# Antibody variants against TonB

Target, protein TonB from Azospirillaceae: MSDLEPLFRPRLQYPERALRLRREGRVIVEFRIGNDGAPQDVRVVEAIPPGLFEQSALRYAAGLRYHPGEKPPHPAETMGRERDRQRLEVRFEMRGQA

Starting Fv, numbered sequentially along each chain: VH: QVQLQESGPGLVKPSETLSLTCTVSGFLDGNYNWHWVRQAPGKGLEWLGVIRGAGLTKYNTPFTSRLTISVDTSKNQFSLKLSSVTAADTAVYYCARKDDTPIDHWGQGTLVTVSS VL: EIVLTQSPDFQSVTPKEKVTITCRASQSVGDYLHWYQQKPDQSPKLLIKHANELLSGIPSRFSGSGSGTDFTLTINSLEAEDAATYYCQQGYRTPLTFGQGTKLEIK

Predicted structure:
Amino acid sequence: MSDLEPLFRPRLQYPERALRLRREGRVIVEFRIGNDGAPQDVRVVEAIPPGLFEQSALRYAAGLRYHPGEKPPHPAETMGRERDRQRLEVRFEMRGQA
Amino acid sequence: QVQLQESGPGLVKPSETLSLTCTVSGFLDGNYNWHWVRQAPGKGLEWLGVIRGAGLTKYNTPFTSRLTISVDTSKNQFSLKLSSVTAADTAVYYCARKDDTPIDHWGQGTLVTVSS
Amino acid sequence: EIVLTQSPDFQSVTPKEKVTITCRASQSVGDYLHWYQQKPDQSPKLLIKHANELLSGIPSRFSGSGSGTDFTLTINSLEAEDAATYYCQQGYRTPLTFGQGTKLEIK
């Protein structure tokens, strides 16, 4: 849905080690969109393959910027709000890089 | 060539915390993945978890409530703590390194026995 | 979790014979399947990475093949020093998992 599109996407940096090893992959990250539109509590849910792409994916996700919220979360209003957690698949593909 | 050496008590009482340290020769490079794997006597290999960088960890599902892996870069060491141990935690514990997708370097292993 | 099933569990083999060990994954692991050798009282040793890439210093009698779910380790003309337990391991996703092992003994 386009209302959850970020205002800014930082450049995804391919890890130098993964380029040297010629590895492609994907990382699923999870985060909340803060009231100021910045991601919070960014964490890796899954990495395929593990051990090569996580830091780059975390850095990319942390640099995303979204629309600010209309009002701050209220304790009663935020309980059970599943949309506070966003999942993003960050893909690392070598097409056009060689 | 990197060398890894496990150290810690070989005997731990039930319900207590198993604590091991892995010392890495040379430099503990944050670009590598630092793993713990164990092997119960006469049994196969069981992956416990990994740490990378300044604290990015992942643990095998049965251990998520009991396992902590940490790193001390000033000492070139990473460590394992497994709380609330039972006899089922008796095993040889290996520290290991992963550069690519395989685990490519292993410590010698240390036997930890959980017994009263 | 990806379960790796090896076959056979155990095999007694005459020197110079060909040995084949299989590893079947419960879901595709692409080529992120690795083979280890473990001798008694020793740590595991990586033999083959990514299904078929033989590590430097490993004798050429060892080879690997396969992709996806079905993988094979082959020892062409077994030597006495090859008596060990062999494990496959997937590096595709966490938790990293190993096969149950295949023990080879020399007759």

Every structure and binding outcome here is computed, and none has been measured.

## CDR-L3 and the VH loops

Variant 1. Does changing VH asparagine 33 to glycine and VL tyrosine 92 to alanine strengthen or weaken the complex?

Result: It greatly weakens the predicted complex, and the start remains the baseline. There, VH Asn33 hydrogen-bonds to the backbone of TonB Gly51, while VL Tyr92 hydrogen-bonds to TonB Arg26 and rests against Ile48. The small replacements probably cannot reach these partners, but the variant has no reliable pose to inspect.

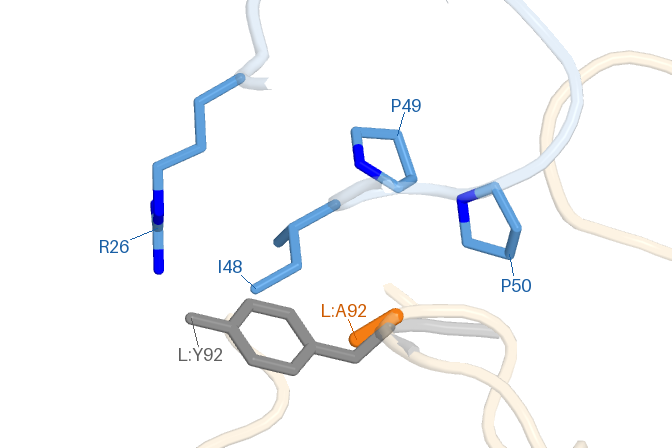
VL tyrosine 92 (gray) to alanine (orange), overlaid on the baseline pose, with TonB Arg26, Ile48, Pro49 and Pro50 (blue). The close-ups each come from a single predicted structure, whose polar contacts are dashed; only those that persist from model to model count as bonds in the text.

Variant 2. Rank VH lysine 58 to isoleucine plus VH threonine 101 to methionine against the baseline: which binds more strongly?

Result: The baseline, by a wide predicted margin. Its VH Lys58 hydrogen-bonds to the backbone of TonB Val45, and VH Thr101 lies against TonB Pro49. An isoleucine side chain cannot make that bond, but the variant's placement is uncertain and neither substitution is isolated.

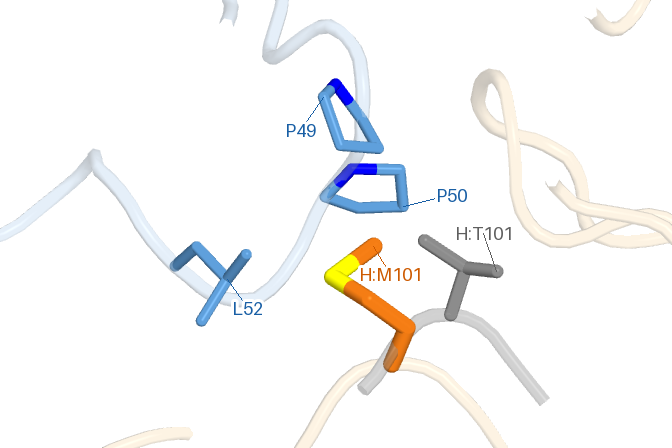
VH threonine 101 to methionine, with TonB Pro49, Pro50 and Leu52.

Variant 3. Tighter or looser binding after VH alanine 54 to glycine and VL threonine 94 to aspartate?

Result: Much tighter in the prediction, and both substitutions enter the baseline. VH Gly54 grazes TonB Gln55, where alanine had no steady contact, and VL residue 94 stays against TonB Pro50. VH Gly30 and Asn31 gain hydrogen bonds to TonB Gln55, VH Arg52 trades its hydrogen bond with TonB Gly51 for contact with Pro50, and VH Tyr32 leaves TonB Arg17. Glycine's flexibility may let the loops settle differently.

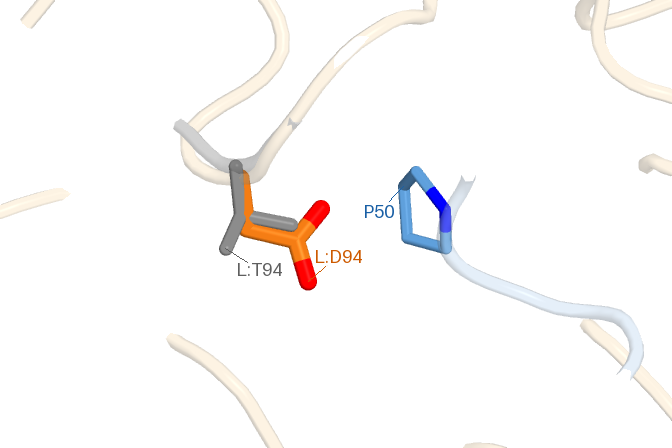
VL threonine 94 to aspartate, with TonB Pro50.

Variant 4. Is binding worse with VH leucine 56 to aspartate and VL tyrosine 92 to valine?

Result: Yes, it is predicted to be far worse, with no dependable pose. Aspartate puts a charge where VH Leu56 meets the nonpolar TonB Leu58, and valine lacks tyrosine's hydroxyl for bonding to TonB Arg26. Either could be costly.

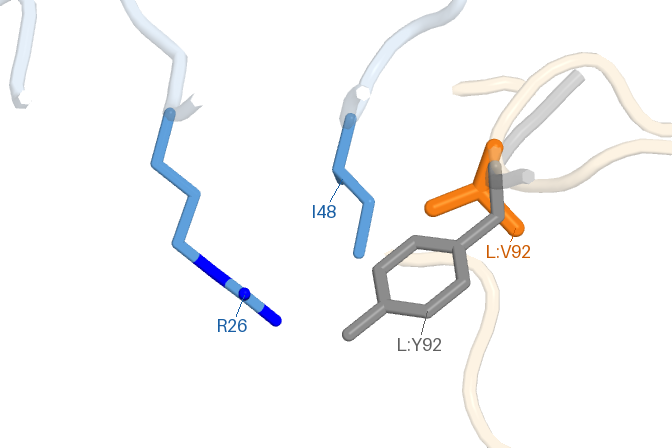
VL tyrosine 92 to valine, with TonB Arg26 and Ile48.

Variant 5. Does changing VH leucine 56 to tyrosine and VL arginine 93 to asparagine strengthen or weaken the complex?

Result: It weakens the modelled complex. VH residue 56 moves from TonB Leu58 to Val44, gaining a backbone hydrogen bond. VL Asn93 loses arginine's salt bridge to TonB Glu46 and only brushes Ile48. These losses, along with rearranged bonds to TonB Gln55, plausibly outweigh the gain.

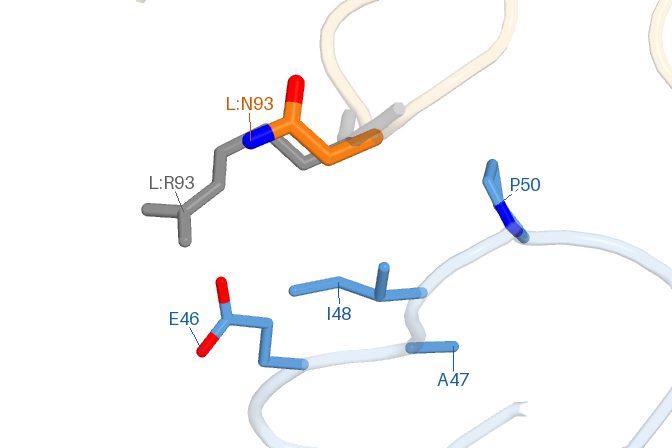
VL arginine 93 to asparagine, with TonB Glu46, Ala47, Ile48 and Pro50.

## Around TonB's arginines

Variant 6. Which binds more strongly, the baseline or VH aspartate 100 to methionine?

Result: The baseline is predicted to bind more strongly. Methionine keeps contact with TonB Leu21 and adds Arg17 and Leu52, but forfeits the salt bridge to Arg23. VL Asp31 takes over that bridge, while hydrogen bonds to TonB Gln55 and Val45 disappear. Charge seems more useful here than extra nonpolar contact.

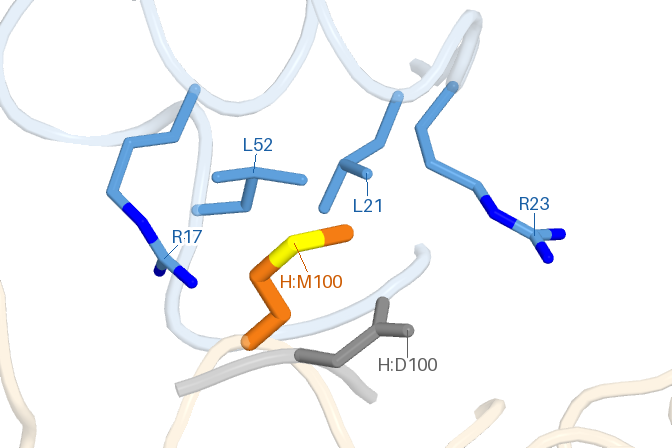
VH aspartate 100 to methionine, with TonB Arg17, Leu21, Arg23 and Leu52.

Variant 7. Tighter or looser binding after VL glycine 30 to glutamate?

Result: Tighter, as computed, and the substitution joins the baseline. Glycine has no steady target contact, whereas glutamate just reaches TonB Arg26. No salt bridge appears, so longer-range attraction between opposite charges may explain the gain.

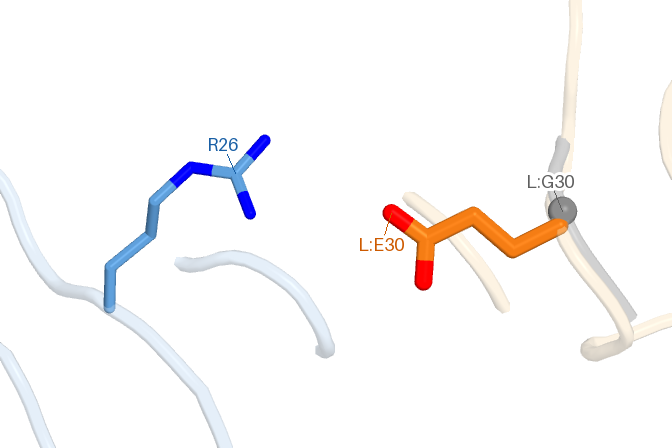
VL glycine 30 to glutamate, with TonB Arg26.

Variant 8. Is binding worse with VH asparagine 33 to alanine and VH threonine 101 to phenylalanine?

Result: Yes, predicted binding is worse. Alanine loses asparagine's hold on TonB Gly51. Phenylalanine keeps TonB Pro49 and adds Arg23 and Leu52, while VH Asp100 switches its salt bridge from TonB Arg23 to Arg17. The lost backbone bond, the rearrangement or both may be responsible.

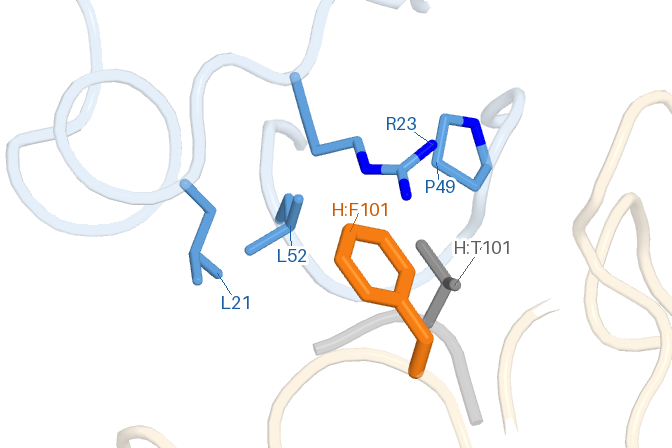
VH threonine 101 to phenylalanine, with TonB Leu21, Arg23, Pro49 and Leu52.

Variant 9. Does changing VH aspartate 100 to methionine and VL glutamate 53 to aspartate strengthen or weaken the complex?

Result: It sharply weakens the predicted complex, leaving no trustworthy pose. Methionine again removes a charged partner of TonB Arg23. VL Glu53 has no steady target contact, so the contacts do not explain why the drop exceeds that of variant 6.

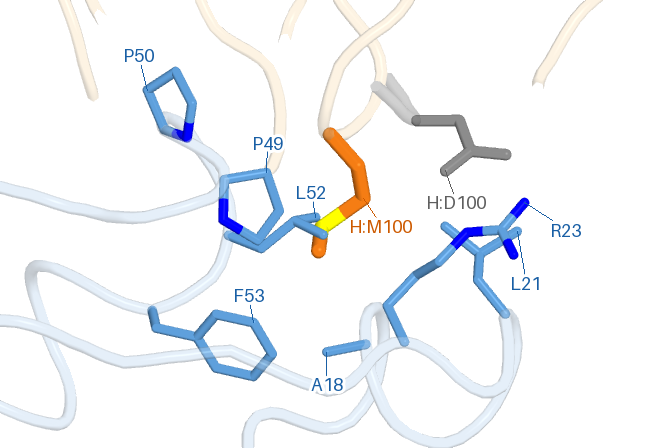
VH aspartate 100 to methionine, overlaid on the baseline pose, with TonB residues including Leu21, Arg23 and Leu52.

## Around TonB Pro50, Gly51 and Glu54

Variant 10. Rank VH arginine 52 to serine plus VL tyrosine 92 to isoleucine against the baseline: which binds more strongly?

Result: The baseline is predicted to be far stronger, and the variant cannot be placed reliably. Serine is probably too short to replace arginine against TonB Pro50 and Gly51, and isoleucine cannot supply tyrosine's hydrogen bond to TonB Arg26.

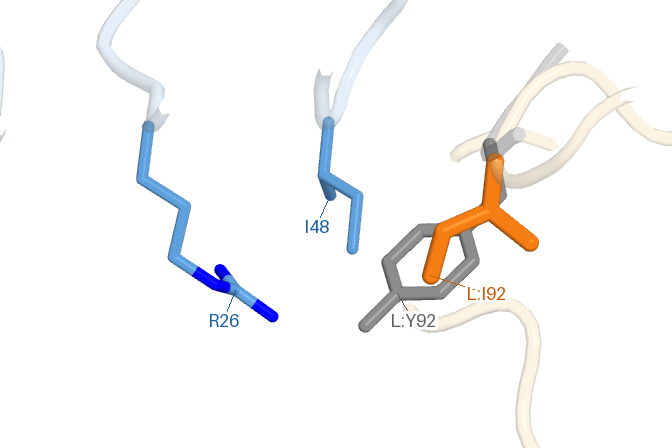
VL tyrosine 92 to isoleucine, overlaid on the baseline pose, with TonB Arg26 and Ile48.

Variant 11. Tighter or looser binding after VH arginine 52 to methionine and VL aspartate 94 to threonine?

Result: Tighter in the model, and both substitutions carry forward. VH residue 52 shifts from TonB Pro50 and Gly51 to Glu54, while VL Thr94 keeps the TonB Pro50 contact. VH Lys58 gains a hydrogen bond to the backbone of TonB Val44, and VH Leu56 leaves TonB Leu58. Threonine's return suggests, without proving, that variant 3 owes its gain to VH Gly54.

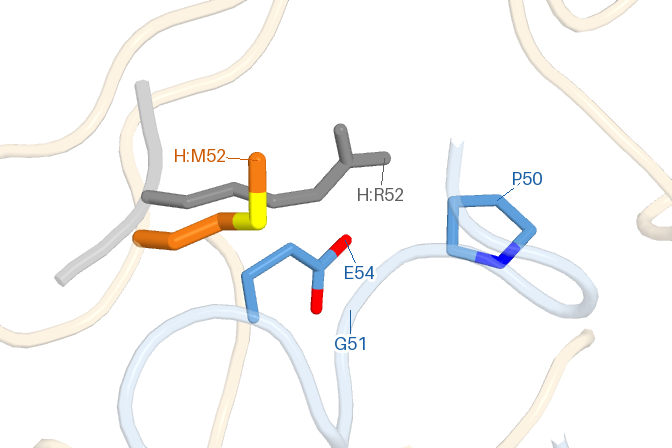
VH arginine 52 to methionine, with TonB Pro50, Gly51 and Glu54.

Variant 12. Is binding worse with VH asparagine 33 to alanine and VH methionine 52 to tyrosine?

Result: Yes, computed binding is far worse, and no credible pose emerges. Alanine again removes the side chain that bonds to TonB Gly51, and a rigid ring may fit less easily than flexible methionine beside TonB Glu54.

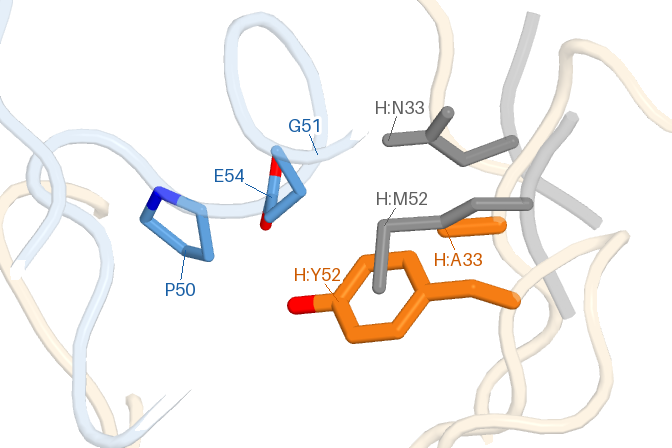
VH methionine 52 to tyrosine and VH asparagine 33 to alanine, with TonB Pro50, Gly51 and Glu54.

Variant 13. Does changing VH lysine 98 to isoleucine and VL tyrosine 32 to methionine strengthen or weaken the complex?

Result: Neither, according to the prediction, so the baseline stays. Isoleucine loses lysine's hydrogen bond to the backbone of TonB Pro50, while methionine covers TonB Arg23 and Pro49 as tyrosine does. Both positions look tolerant, unless the two effects cancel.

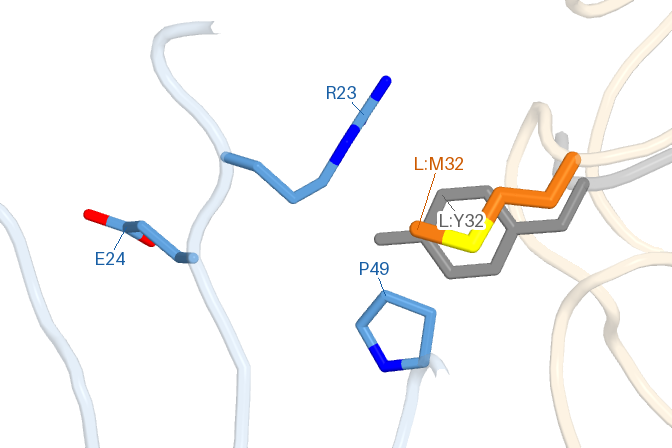
VL tyrosine 32 to methionine, with TonB Arg23, Glu24 and Pro49.

Variant 14. Which binds more strongly, the baseline or VH methionine 52 to tyrosine plus VL leucine 96 to tyrosine?

Result: The baseline, by a large computed margin. VH Tyr52 adds contact with TonB Gly51 and a hydrogen bond to Glu54, and VL Tyr96 rests on TonB Pro50, which leucine only skims. However, VH Lys58 loses TonB Val44 and VL Tyr32 loses TonB Arg23, suggesting that the added bulk displaces other contacts.

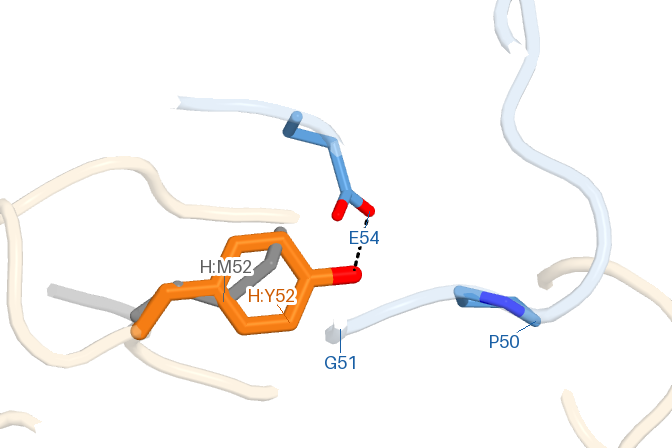
VH methionine 52 to tyrosine, with TonB Pro50, Gly51 and Glu54.

Variant 15. Tighter or looser binding after VH methionine 52 to arginine and VH lysine 98 to methionine?

Result: Looser, as modelled. VH Arg52 gains a salt bridge to TonB Glu54, but VH residues 98 and 58 lose their hydrogen bonds to TonB Pro50 and Val44. Since variant 13 tolerates losing VH Lys98, arginine is the likelier cause, though it is not tested alone.

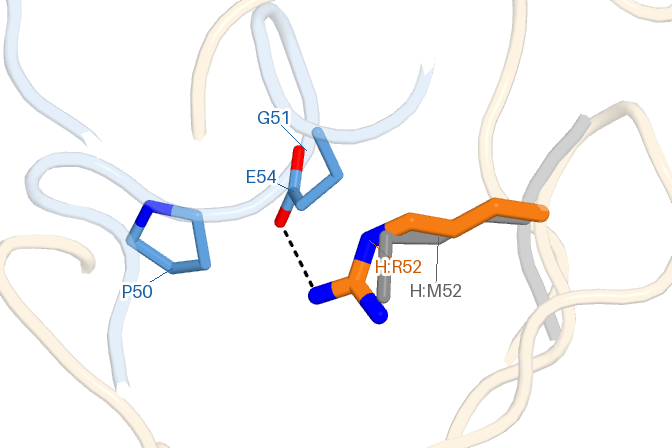
VH methionine 52 to arginine, with TonB Pro50, Gly51 and Glu54.

## CDR-H3 and CDR-L3

Variant 16. Is binding worse with VH aspartate 100 to methionine and VL tyrosine 92 to glutamate?

Result: Yes, it is expected to be much worse. Methionine again trades the TonB Arg23 salt bridge for packing, and VH Thr101 leaves TonB Pro49. Glutamate keeps contact with TonB Ile48 but, despite its complementary charge, does not replace tyrosine's bond to Arg26.

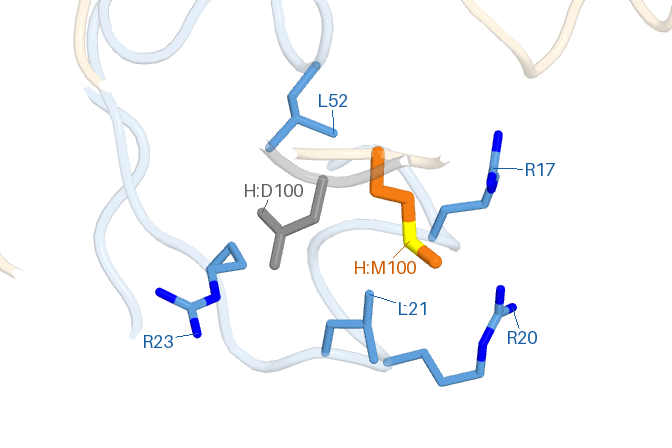
VH aspartate 100 to methionine, with TonB Arg17, Arg20, Leu21, Arg23 and Leu52.

## The whole interface

Variant 11 ranks best overall, with a confidently modelled interface and far better predicted binding than the start. It carries VH alanine 54 to glycine, VH arginine 52 to methionine and VL glycine 30 to glutamate.

Final design: VH: QVQLQESGPGLVKPSETLSLTCTVSGFLDGNYNWHWVRQAPGKGLEWLGVIMGGGLTKYNTPFTSRLTISVDTSKNQFSLKLSSVTAADTAVYYCARKDDTPIDHWGQGTLVTVSS VL: EIVLTQSPDFQSVTPKEKVTITCRASQSVEDYLHWYQQKPDQSPKLLIKHANELLSGIPSRFSGSGSGTDFTLTINSLEAEDAATYYCQQGYRTPLTFGQGTKLEIK

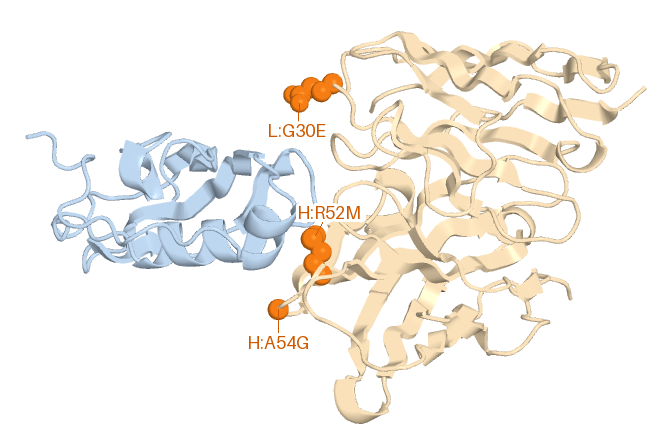
The final complex, with TonB pale blue, the binder pale orange and side chains that differ from the start as orange spheres.

The predictions favor acidic side chains near TonB's arginines. Single substitutions support VH Asp100 by TonB Arg23 and VL Glu30 near TonB Arg26, while VH Asp99 pairs with TonB Arg17 but is untested.

Less directly, paired substitutions favor VH Asn33 for bonding to the TonB Gly51 backbone, aromatic VL Tyr92 for spanning TonB Arg26 and Ile48, and positive VL Arg93 opposite TonB Glu46. In VH they also support flexible Met52 and Gly54, nonpolar Leu56, hydrogen-bonding Lys58 and compact Thr101.

The predictions argue against removing these polar partners or placing large rings at VH 52, VH 101 or VL 96, where new contacts come with losses elsewhere.